# Substitutions in a nanobody against FliW

The target is flagellar assembly factor FliW from Planococcaceae.

Target sequence: MNTTFQLPEGLLGFEDIQELTLTPVDVPFDATFYELQSSEVGIGFIAVDPFKIESSYKVALDEDTLEKLEVEASEDVIVLSLVTLKKSLDTSTTNLKAPLIFNLRTKKAIQWVHTSTDFSVKHPLKGDA

Starting nanobody, numbered sequentially along the chain: DVQLVESGGGLVNPGGSLRLSCAASGRTISRRPMGWFRQAPGKEREFVVAIRWGGKTHDAVSLEGRFTISRDNAKNTVYLQINSLRPEDTAVYYCASLRDFTLARLDRLGRYDYWGQGTLVTVSS

Backbone model:
């Protein structure tokens, strides 16, 4: 099911993008992928469920982010990390440092940045890195 | 940050029920994912049940729904209700916590930042 989210603060490096439509993508990979499309700006991205990519992944959201997204429950929220496509998904990477946080109930989203150095902006999609 | 103290362990008969408590201090737990784990003698610590900071719960399928987690925010306490106790449920039971508003896979013991000391449950044979 396609769902459109409002991003009032935009994306890092693409601050003009203030809405994204999420569409599930069926790919032969052991992880869930989404296409993120801004019809108003005409730009698209691929994103992946980071919890399927790195089993140790966790996101401790701050109070300011919860207020901006109007989050009331953890069940409201999904987390996706942008993918940099290479020749194949096996050699592609995902940005675990700055994931997107979506509130399914309010249809708001924000790009959130880890304060720790534990997670890479170029984390491989394949392997146990 | 948060200190967790489990209580309510002891000797119980097979088929009985027991409620364990995990009292938290230093920080409120109302917005924290919380989990219960257990470790039988000679075995690795295993997942029992967890609660997300929104209140949704997850349990280990192998435990057949006999274990239920609940939270009382007014008492800053998490409970583990154990029903239809079996001798194989004999273990030290541990309460664990993550930081506020953490999104993570709750069935992985390596994700939890804070742990209690454990409480021993012995089911007689």
């Amino acid at each position: 099911m396609n769902t459109t989210f409002q991003l009032p603060e935009g994306l890092l490096g693409f601050e003009d993008i203030q809405e994204l439509t999420l569409t599930p993508v069926d790919v032969p990979f052991d992880a869930t992928f989404y296409e993120l499309q801004s019809s108003e700006v005409g730009i698209g991205f691929i994103a992946v469920d980071p919890f399927k990519i790195e089993s140790s992944y966790k996101v401790a959201l701050d109070e300011d982010t919860l207020e901006k997204l109007e989050v009331e429950a953890s069940e409201d929220v999904i987390v996706l990390s942008l993918v940099t496509l290479k020749k194949s998904l096996d050699t592609s990477t995902t940005n675990l440092k700055a994931p997107l946080i979506f509130n399914l109930r309010t249809k708001k989203a924000i790009q959130w940045v880890h304060t720790s150095t534990d997670f890479s902006v170029k984390h491989p999609l394949k392997g146990d890195a | 940050d948060v200190q967790l103290v489990e209580s309510g362990g002891g000797l119980v008969n097979p088929g009985g029920s027991l409620r364990l408590s995990c009292a938290a201090s230093g920080r409120t737990i109302s917005r924290r994912p919380m989990g219960w784990f257990r470790q039988a003698p000679g075995k690795e610590r295993e997942f029992v049940v967890a609660i997300r900071w929104g209140g949704k719960t997850h349990d280990a399928v192998s435990l057949e729904g006999r274990f239920t987690i609940s939270r009382d925010n007014a008492k800053n306490t998490v409970y583990l209700q154990i029903n239809s106790l079996r001798p194989e449920d004999t273990a030290v039971y541990y309460c664990a916590s993550l930081r506020d508003f953490t999104l993570a896979r709750l069935d992985r013991l390596g994700r939890y930042d804070y742990w209690g000391q454990g409480t021993l449950v012995t089911v007689s044979s």

Every structure and binding outcome here is a computational prediction, and none comes from an experiment.

## 1. R52→L/L103→F

Q: Is the binder's R52→L/L103→F variant predicted to strengthen or weaken binding?

A: It is predicted to weaken it. In CDR2, R52 grazes target S74 and E75, while leucine grazes only S74. In CDR3, F103 keeps the backbone hydrogen bond to target V59 and extends its packing from V77 to L61 and S74. That extra packing does not explain the loss, and neither substitution can be blamed alone. The starting design stays.

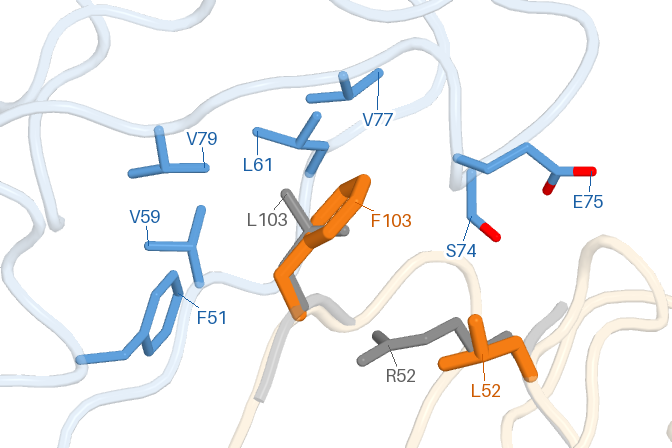
R52→L/L103→F, with old side chains in gray, new ones in orange, and target residues including L61, S74 and V77 in blue. Throughout, dashed lines are the polar contacts of just the one model drawn; the discussion ignores those that don't recur across predictions.

## 2. K56→Y/L103→M

Q: What's the verdict on K56→Y/L103→M?

A: Neutral: predicted binding is about the same. In CDR2, tyrosine lies against target E75 and keeps the backbone hydrogen bond, as lysine does. M103 retains leucine's contacts and reaches target V79, while binder R105 meets target F51. The added contact brings no net benefit, and neither substitution is kept.

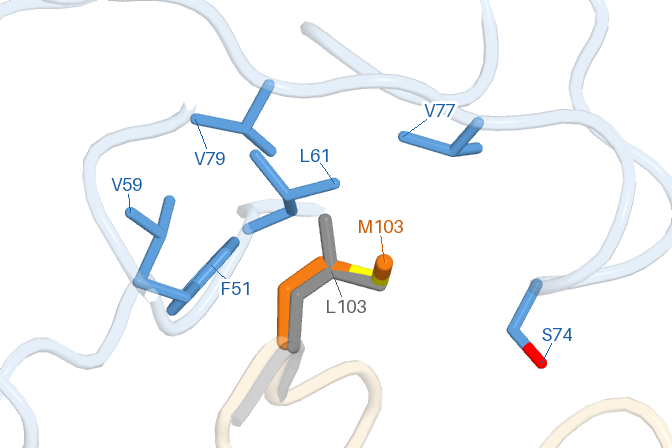
L103→M near target V59, V77 and V79.

## 3. R111→A

Q: Would you expect R111→A to loosen the binder's hold?

A: No, it tightens the predicted hold. This CDR3 arginine touches target S56 and hydrogen-bonds to its backbone, whereas alanine keeps only the backbone bond to target K58. Binder L103, R105 and R108 gain contacts with target S74, F51 and S55 respectively, though binder G54 loses its bond to S74. A small side chain may let the loop settle better. This becomes the best design so far.

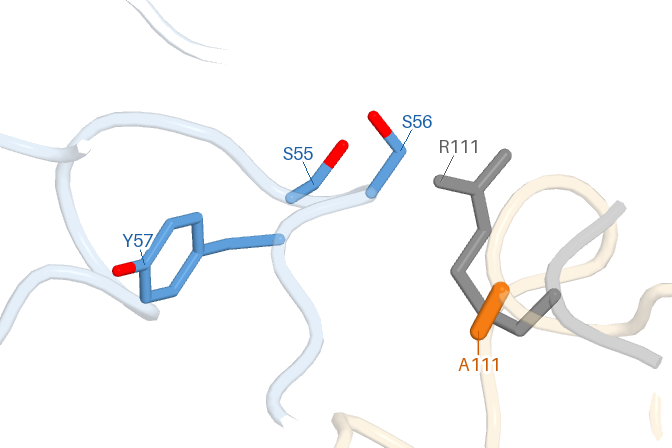
R111→A beside target S55, S56 and Y57.

## 4. F101→M/T102→P

Q: Could you tell me whether F101→M/T102→P improves affinity?

A: No, predicted affinity drops sharply. Before these CDR3 substitutions, F101 pairs its backbone with target L61 and touches L66, while T102 rests on target K58 and A60. The candidate cannot be placed reliably, so its contacts are unknown. Proline may distort the paired backbone, but its effect is not separated from methionine's. Both are dropped.

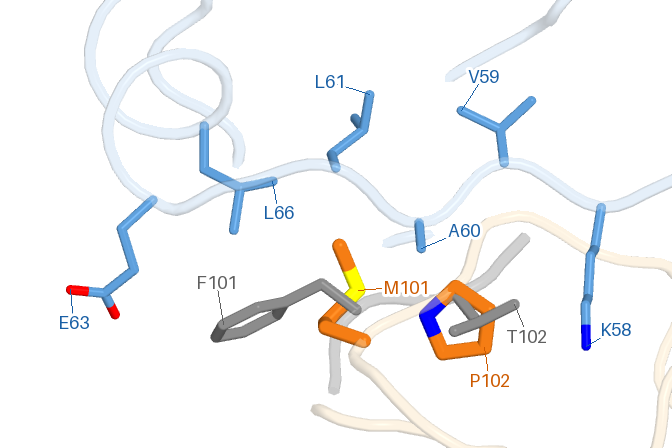
F101→M/T102→P with target K58, A60, L61 and L66.

## 5. T102→V/A111→R

Q: Is T102→V/A111→R predicted to strengthen or weaken binding?

A: It is predicted to weaken it greatly. Valine keeps threonine's contacts with target K58 and A60. The restored arginine hydrogen-bonds to target S55 and touches S56, but binder R108 loses its own contact with S55. This fits candidate 3's preference for alanine, although losing the threonine hydroxyl may also matter. T102 and A111 stay.

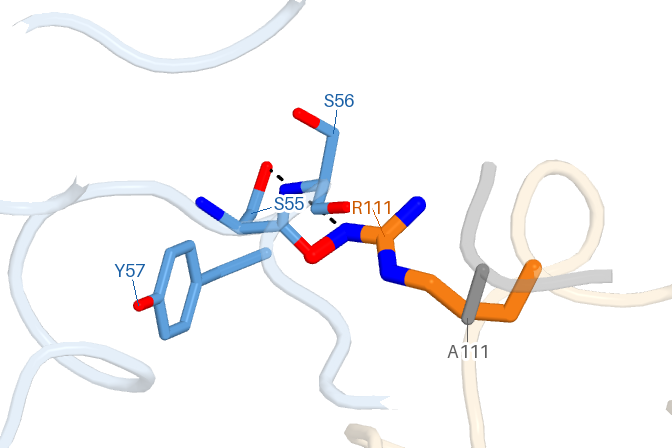
A111→R beside target S55, S56 and Y57.

## 6. F101→Y

Q: What's the verdict on F101→Y?

A: Neutral, with computed binding essentially unchanged. Tyrosine preserves the backbone bond to target L61 and the contact with L66, and adds packing against L61. Either aromatic ring seems to suit these leucines. F101 stays.

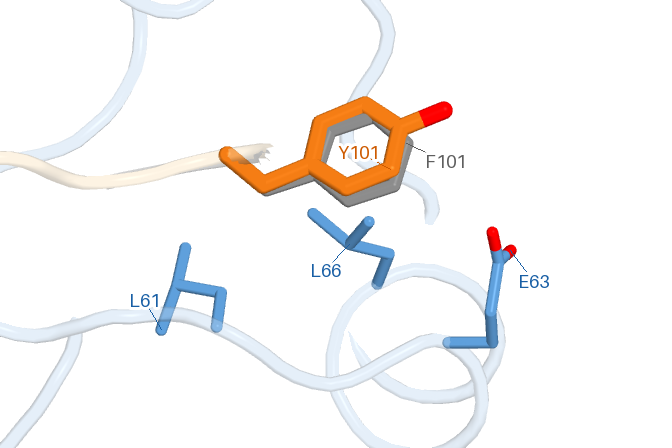
F101→Y near target L61, E63 and L66.

## 7. L103→Y/G110→E

Q: Would you expect L103→Y/G110→E to loosen the hold?

A: No, the modelled hold tightens. Y103 keeps leucine's contacts with target V59, L61, S74 and V77, reaches F51, and hydrogen-bonds to the S74 backbone. Tyrosine plausibly suits a greasy patch with a polar rim.

Also in CDR3, G110 only skims target S56 and K58, whereas glutamate hydrogen-bonds to S55 and rests on S56. Binder L98 gains contact with target K58. Either substitution could supply the gain, and both enter the best design so far.

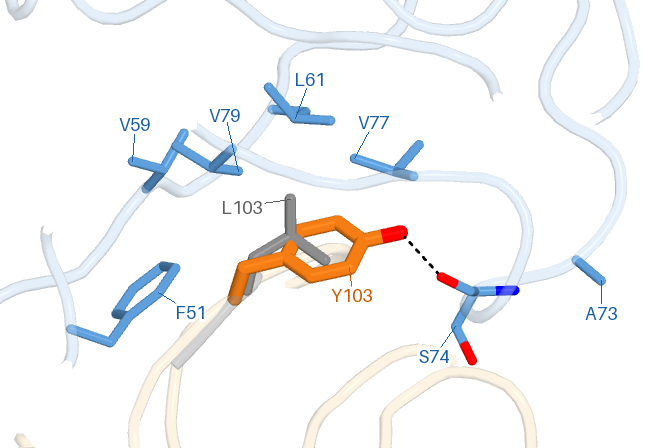
L103→Y among target F51, L61, S74 and V77.

## 8. T102→R

Q: Would you kindly tell me whether T102→R improves affinity?

A: No, predicted affinity falls steeply. T102 sits against target A60, between the binder residues that pair with the backbone of target L61 and V59. With arginine, no dependable bound arrangement emerges. Its length may crowd this stretch, or its charge may repel target K58. Threonine is retained.

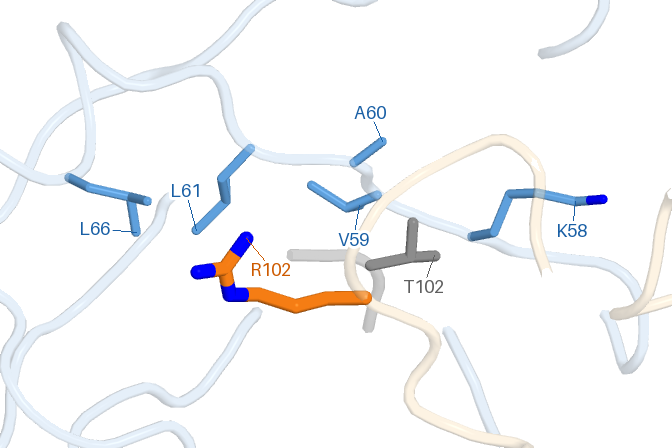
T102→R laid onto the earlier design's pose, near target K58, V59, A60 and L61.

## 9. F101→Y

Q: With Y103 and E110 in place, is F101→Y predicted to strengthen or weaken binding?

A: Neither; predicted binding stays about the same. Tyrosine keeps the backbone bond and the packing with target L61 and L66, but gives up phenylalanine's contact with E63, apparently at little cost. It is not adopted here.

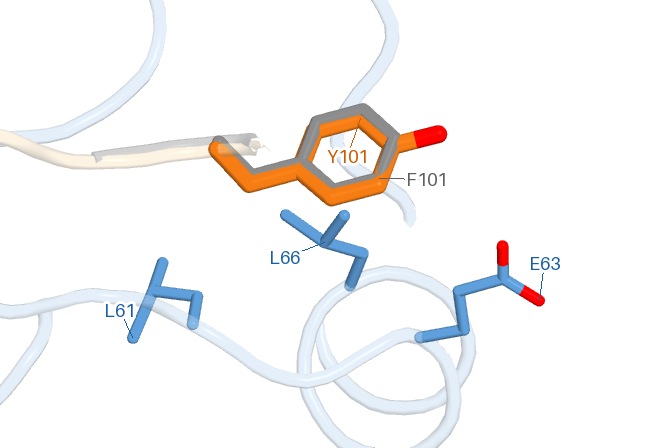
F101→Y beside target L61, E63 and L66.

## 10. K56→R

Q: What's the verdict on K56→R?

A: Neutral: expected binding hardly moves. Lysine now only brushes target E75, and arginine lies more fully against it. Both are positive, yet neither makes a salt bridge there, which suggests a peripheral contact. K56 stays.

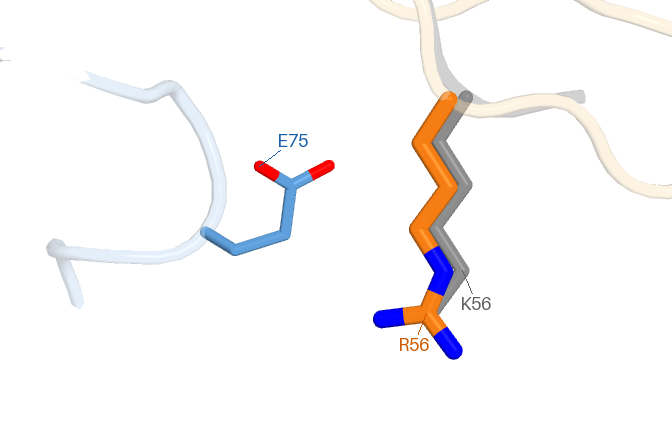
K56→R next to target E75.

## 11. D100→L

Q: Would you expect D100→L to loosen the hold?

A: No, the predicted hold is about the same. At this CDR3 position, aspartate and leucine alike make only glancing contact with target A60 and L61. That probably explains why trading a charge for a hydrophobic group matters so little. D100 stays.

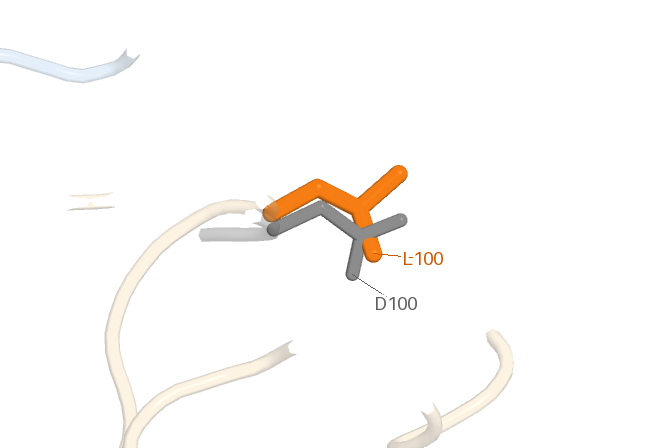
D100→L, with no target residue close enough to be drawn.

## 12. R99→T/F101→I

Q: May I ask whether R99→T/F101→I improves affinity?

A: It does not; computed affinity drops. CDR3 position 99 scarcely reaches target A60 with either residue. I101 keeps the backbone bond and the contact with target L66, but loses the ring's packing against L61 and E63. A new salt bridge from binder R31 to target E63 does not offset the decline. Losing the ring is a plausible cause, though it is not tested alone. Neither substitution is kept.

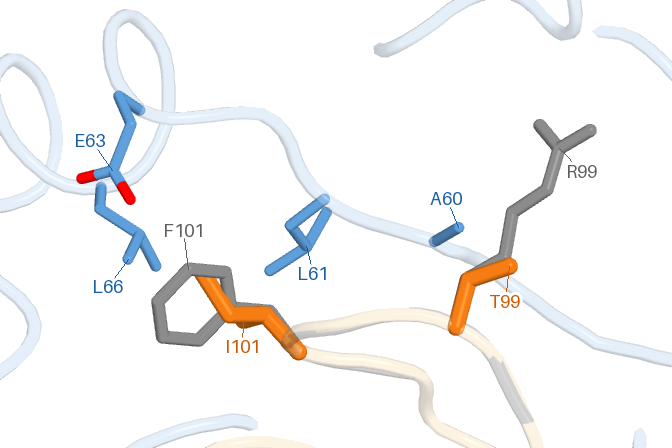
R99→T/F101→I near target A60, L61, E63 and L66.

## 13. R52→T/F101→Y

Q: Is R52→T/F101→Y predicted to strengthen or weaken binding?

A: It is predicted to strengthen it. Where R52 only grazes target S74, the shorter threonine makes a hydrogen bond. Y101 again holds target L61 and L66 while letting go of E63. Candidate 9 shows F101→Y alone to be neutral in this same design, so the gain points to T52, by itself or in concert with tyrosine. Both join the best design so far.

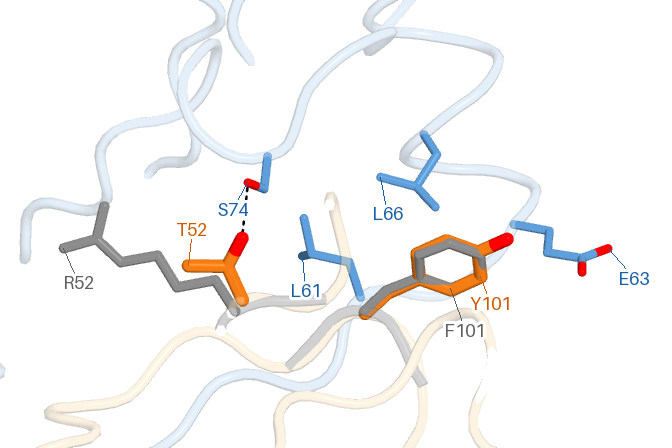
R52→T/F101→Y with target L61, E63, L66 and S74.

## 14. Y101→N/Y103→F

Q: What's the verdict on Y101→N/Y103→F?

A: Unfavourable, with weaker predicted binding. N101 adds hydrogen bonds to target E63 and the L61 backbone, but no longer packs against L61. F103 keeps tyrosine's packing and, lacking the hydroxyl, loses the bond to the target S74 backbone.

Elsewhere, binder R31, T52 and G54 gain polar contacts, while L98 and E110 lose packing against target K58 and S55 respectively. The new polar contacts apparently cannot replace what is lost, though each substitution's share is unknown. Both tyrosines stay.

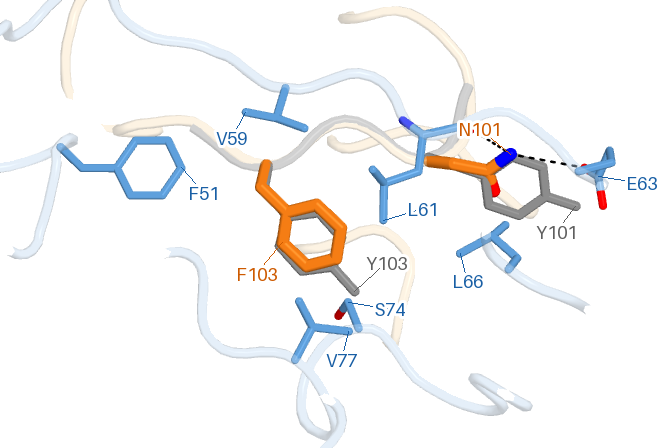
Y101→N/Y103→F among target F51, L61, E63, L66 and S74.

## 15. G54→R/E110→Y

Q: Would you expect G54→R/E110→Y to loosen the hold?

A: Yes, the modelled hold loosens greatly. In CDR2, G54 skims target S74, whereas arginine leans on E75. Y110 still lies against target S55 and S56, but its hydrogen bond now goes to the S55 backbone.

Binder W53 takes over from T52 in bonding to target S74 and leaves V71, while binder Y101 gains contact with both target residues. Binder L98 also parts from target K58. The added bulk may shift the loops, with either substitution responsible. Neither is kept.

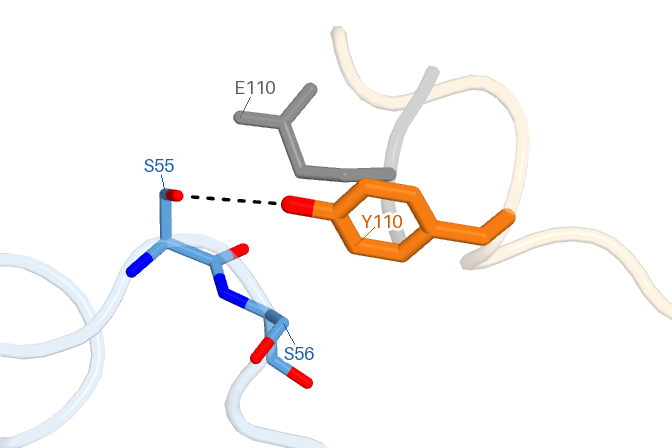
E110→Y beside target S55 and S56.

## The final design and what FliW wants

Candidate 13 is the best overall. It carries R52→T/F101→Y/L103→Y/G110→E/R111→A and is predicted to bind far better than the start, with a confidently modelled interface.

Final sequence: DVQLVESGGGLVNPGGSLRLSCAASGRTISRRPMGWFRQAPGKEREFVVAITWGGKTHDAVSLEGRFTISRDNAKNTVYLQINSLRPEDTAVYYCASLRDYTYARLDRLEAYDYWGQGTLVTVSS

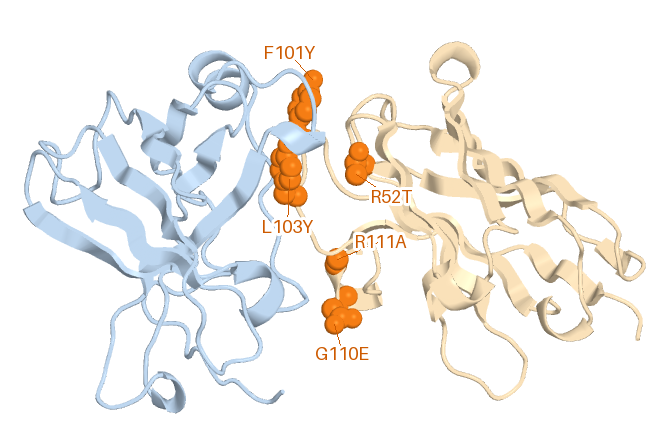
The whole final complex, with the target in pale blue, the binder in pale orange, and side chains that differ from the start as orange spheres.

The predictions favor a CDR3 whose backbone pairs with target L61 and V59 through positions 101 and 103. At 101, phenylalanine or tyrosine covers target L61 and L66. At 103, tyrosine combines packing against target F51, L61 and V77 with a hydrogen bond to S74, although its benefit is not separated from that of binder E110 bonding to target S55. Threonine is preferred at 102, and alanine over arginine at 111. Binder L98, A104 and A111 gather around target K58, which also forms a salt bridge with binder D113.

In CDR2, the predictions favor a short hydrogen-bonding residue at 52, facing target S74. Next to it, binder W53, never varied, covers target V71, A73 and S74. Binder positions 56 and 100 appear tolerant of the substitutions tried.

The predictions argue against arginine at 102 or 111. From paired substitutions only, they also caution against proline or valine at 102, non-aromatic residues at 101, phenylalanine at 103, and bulky residues at 54 and 110.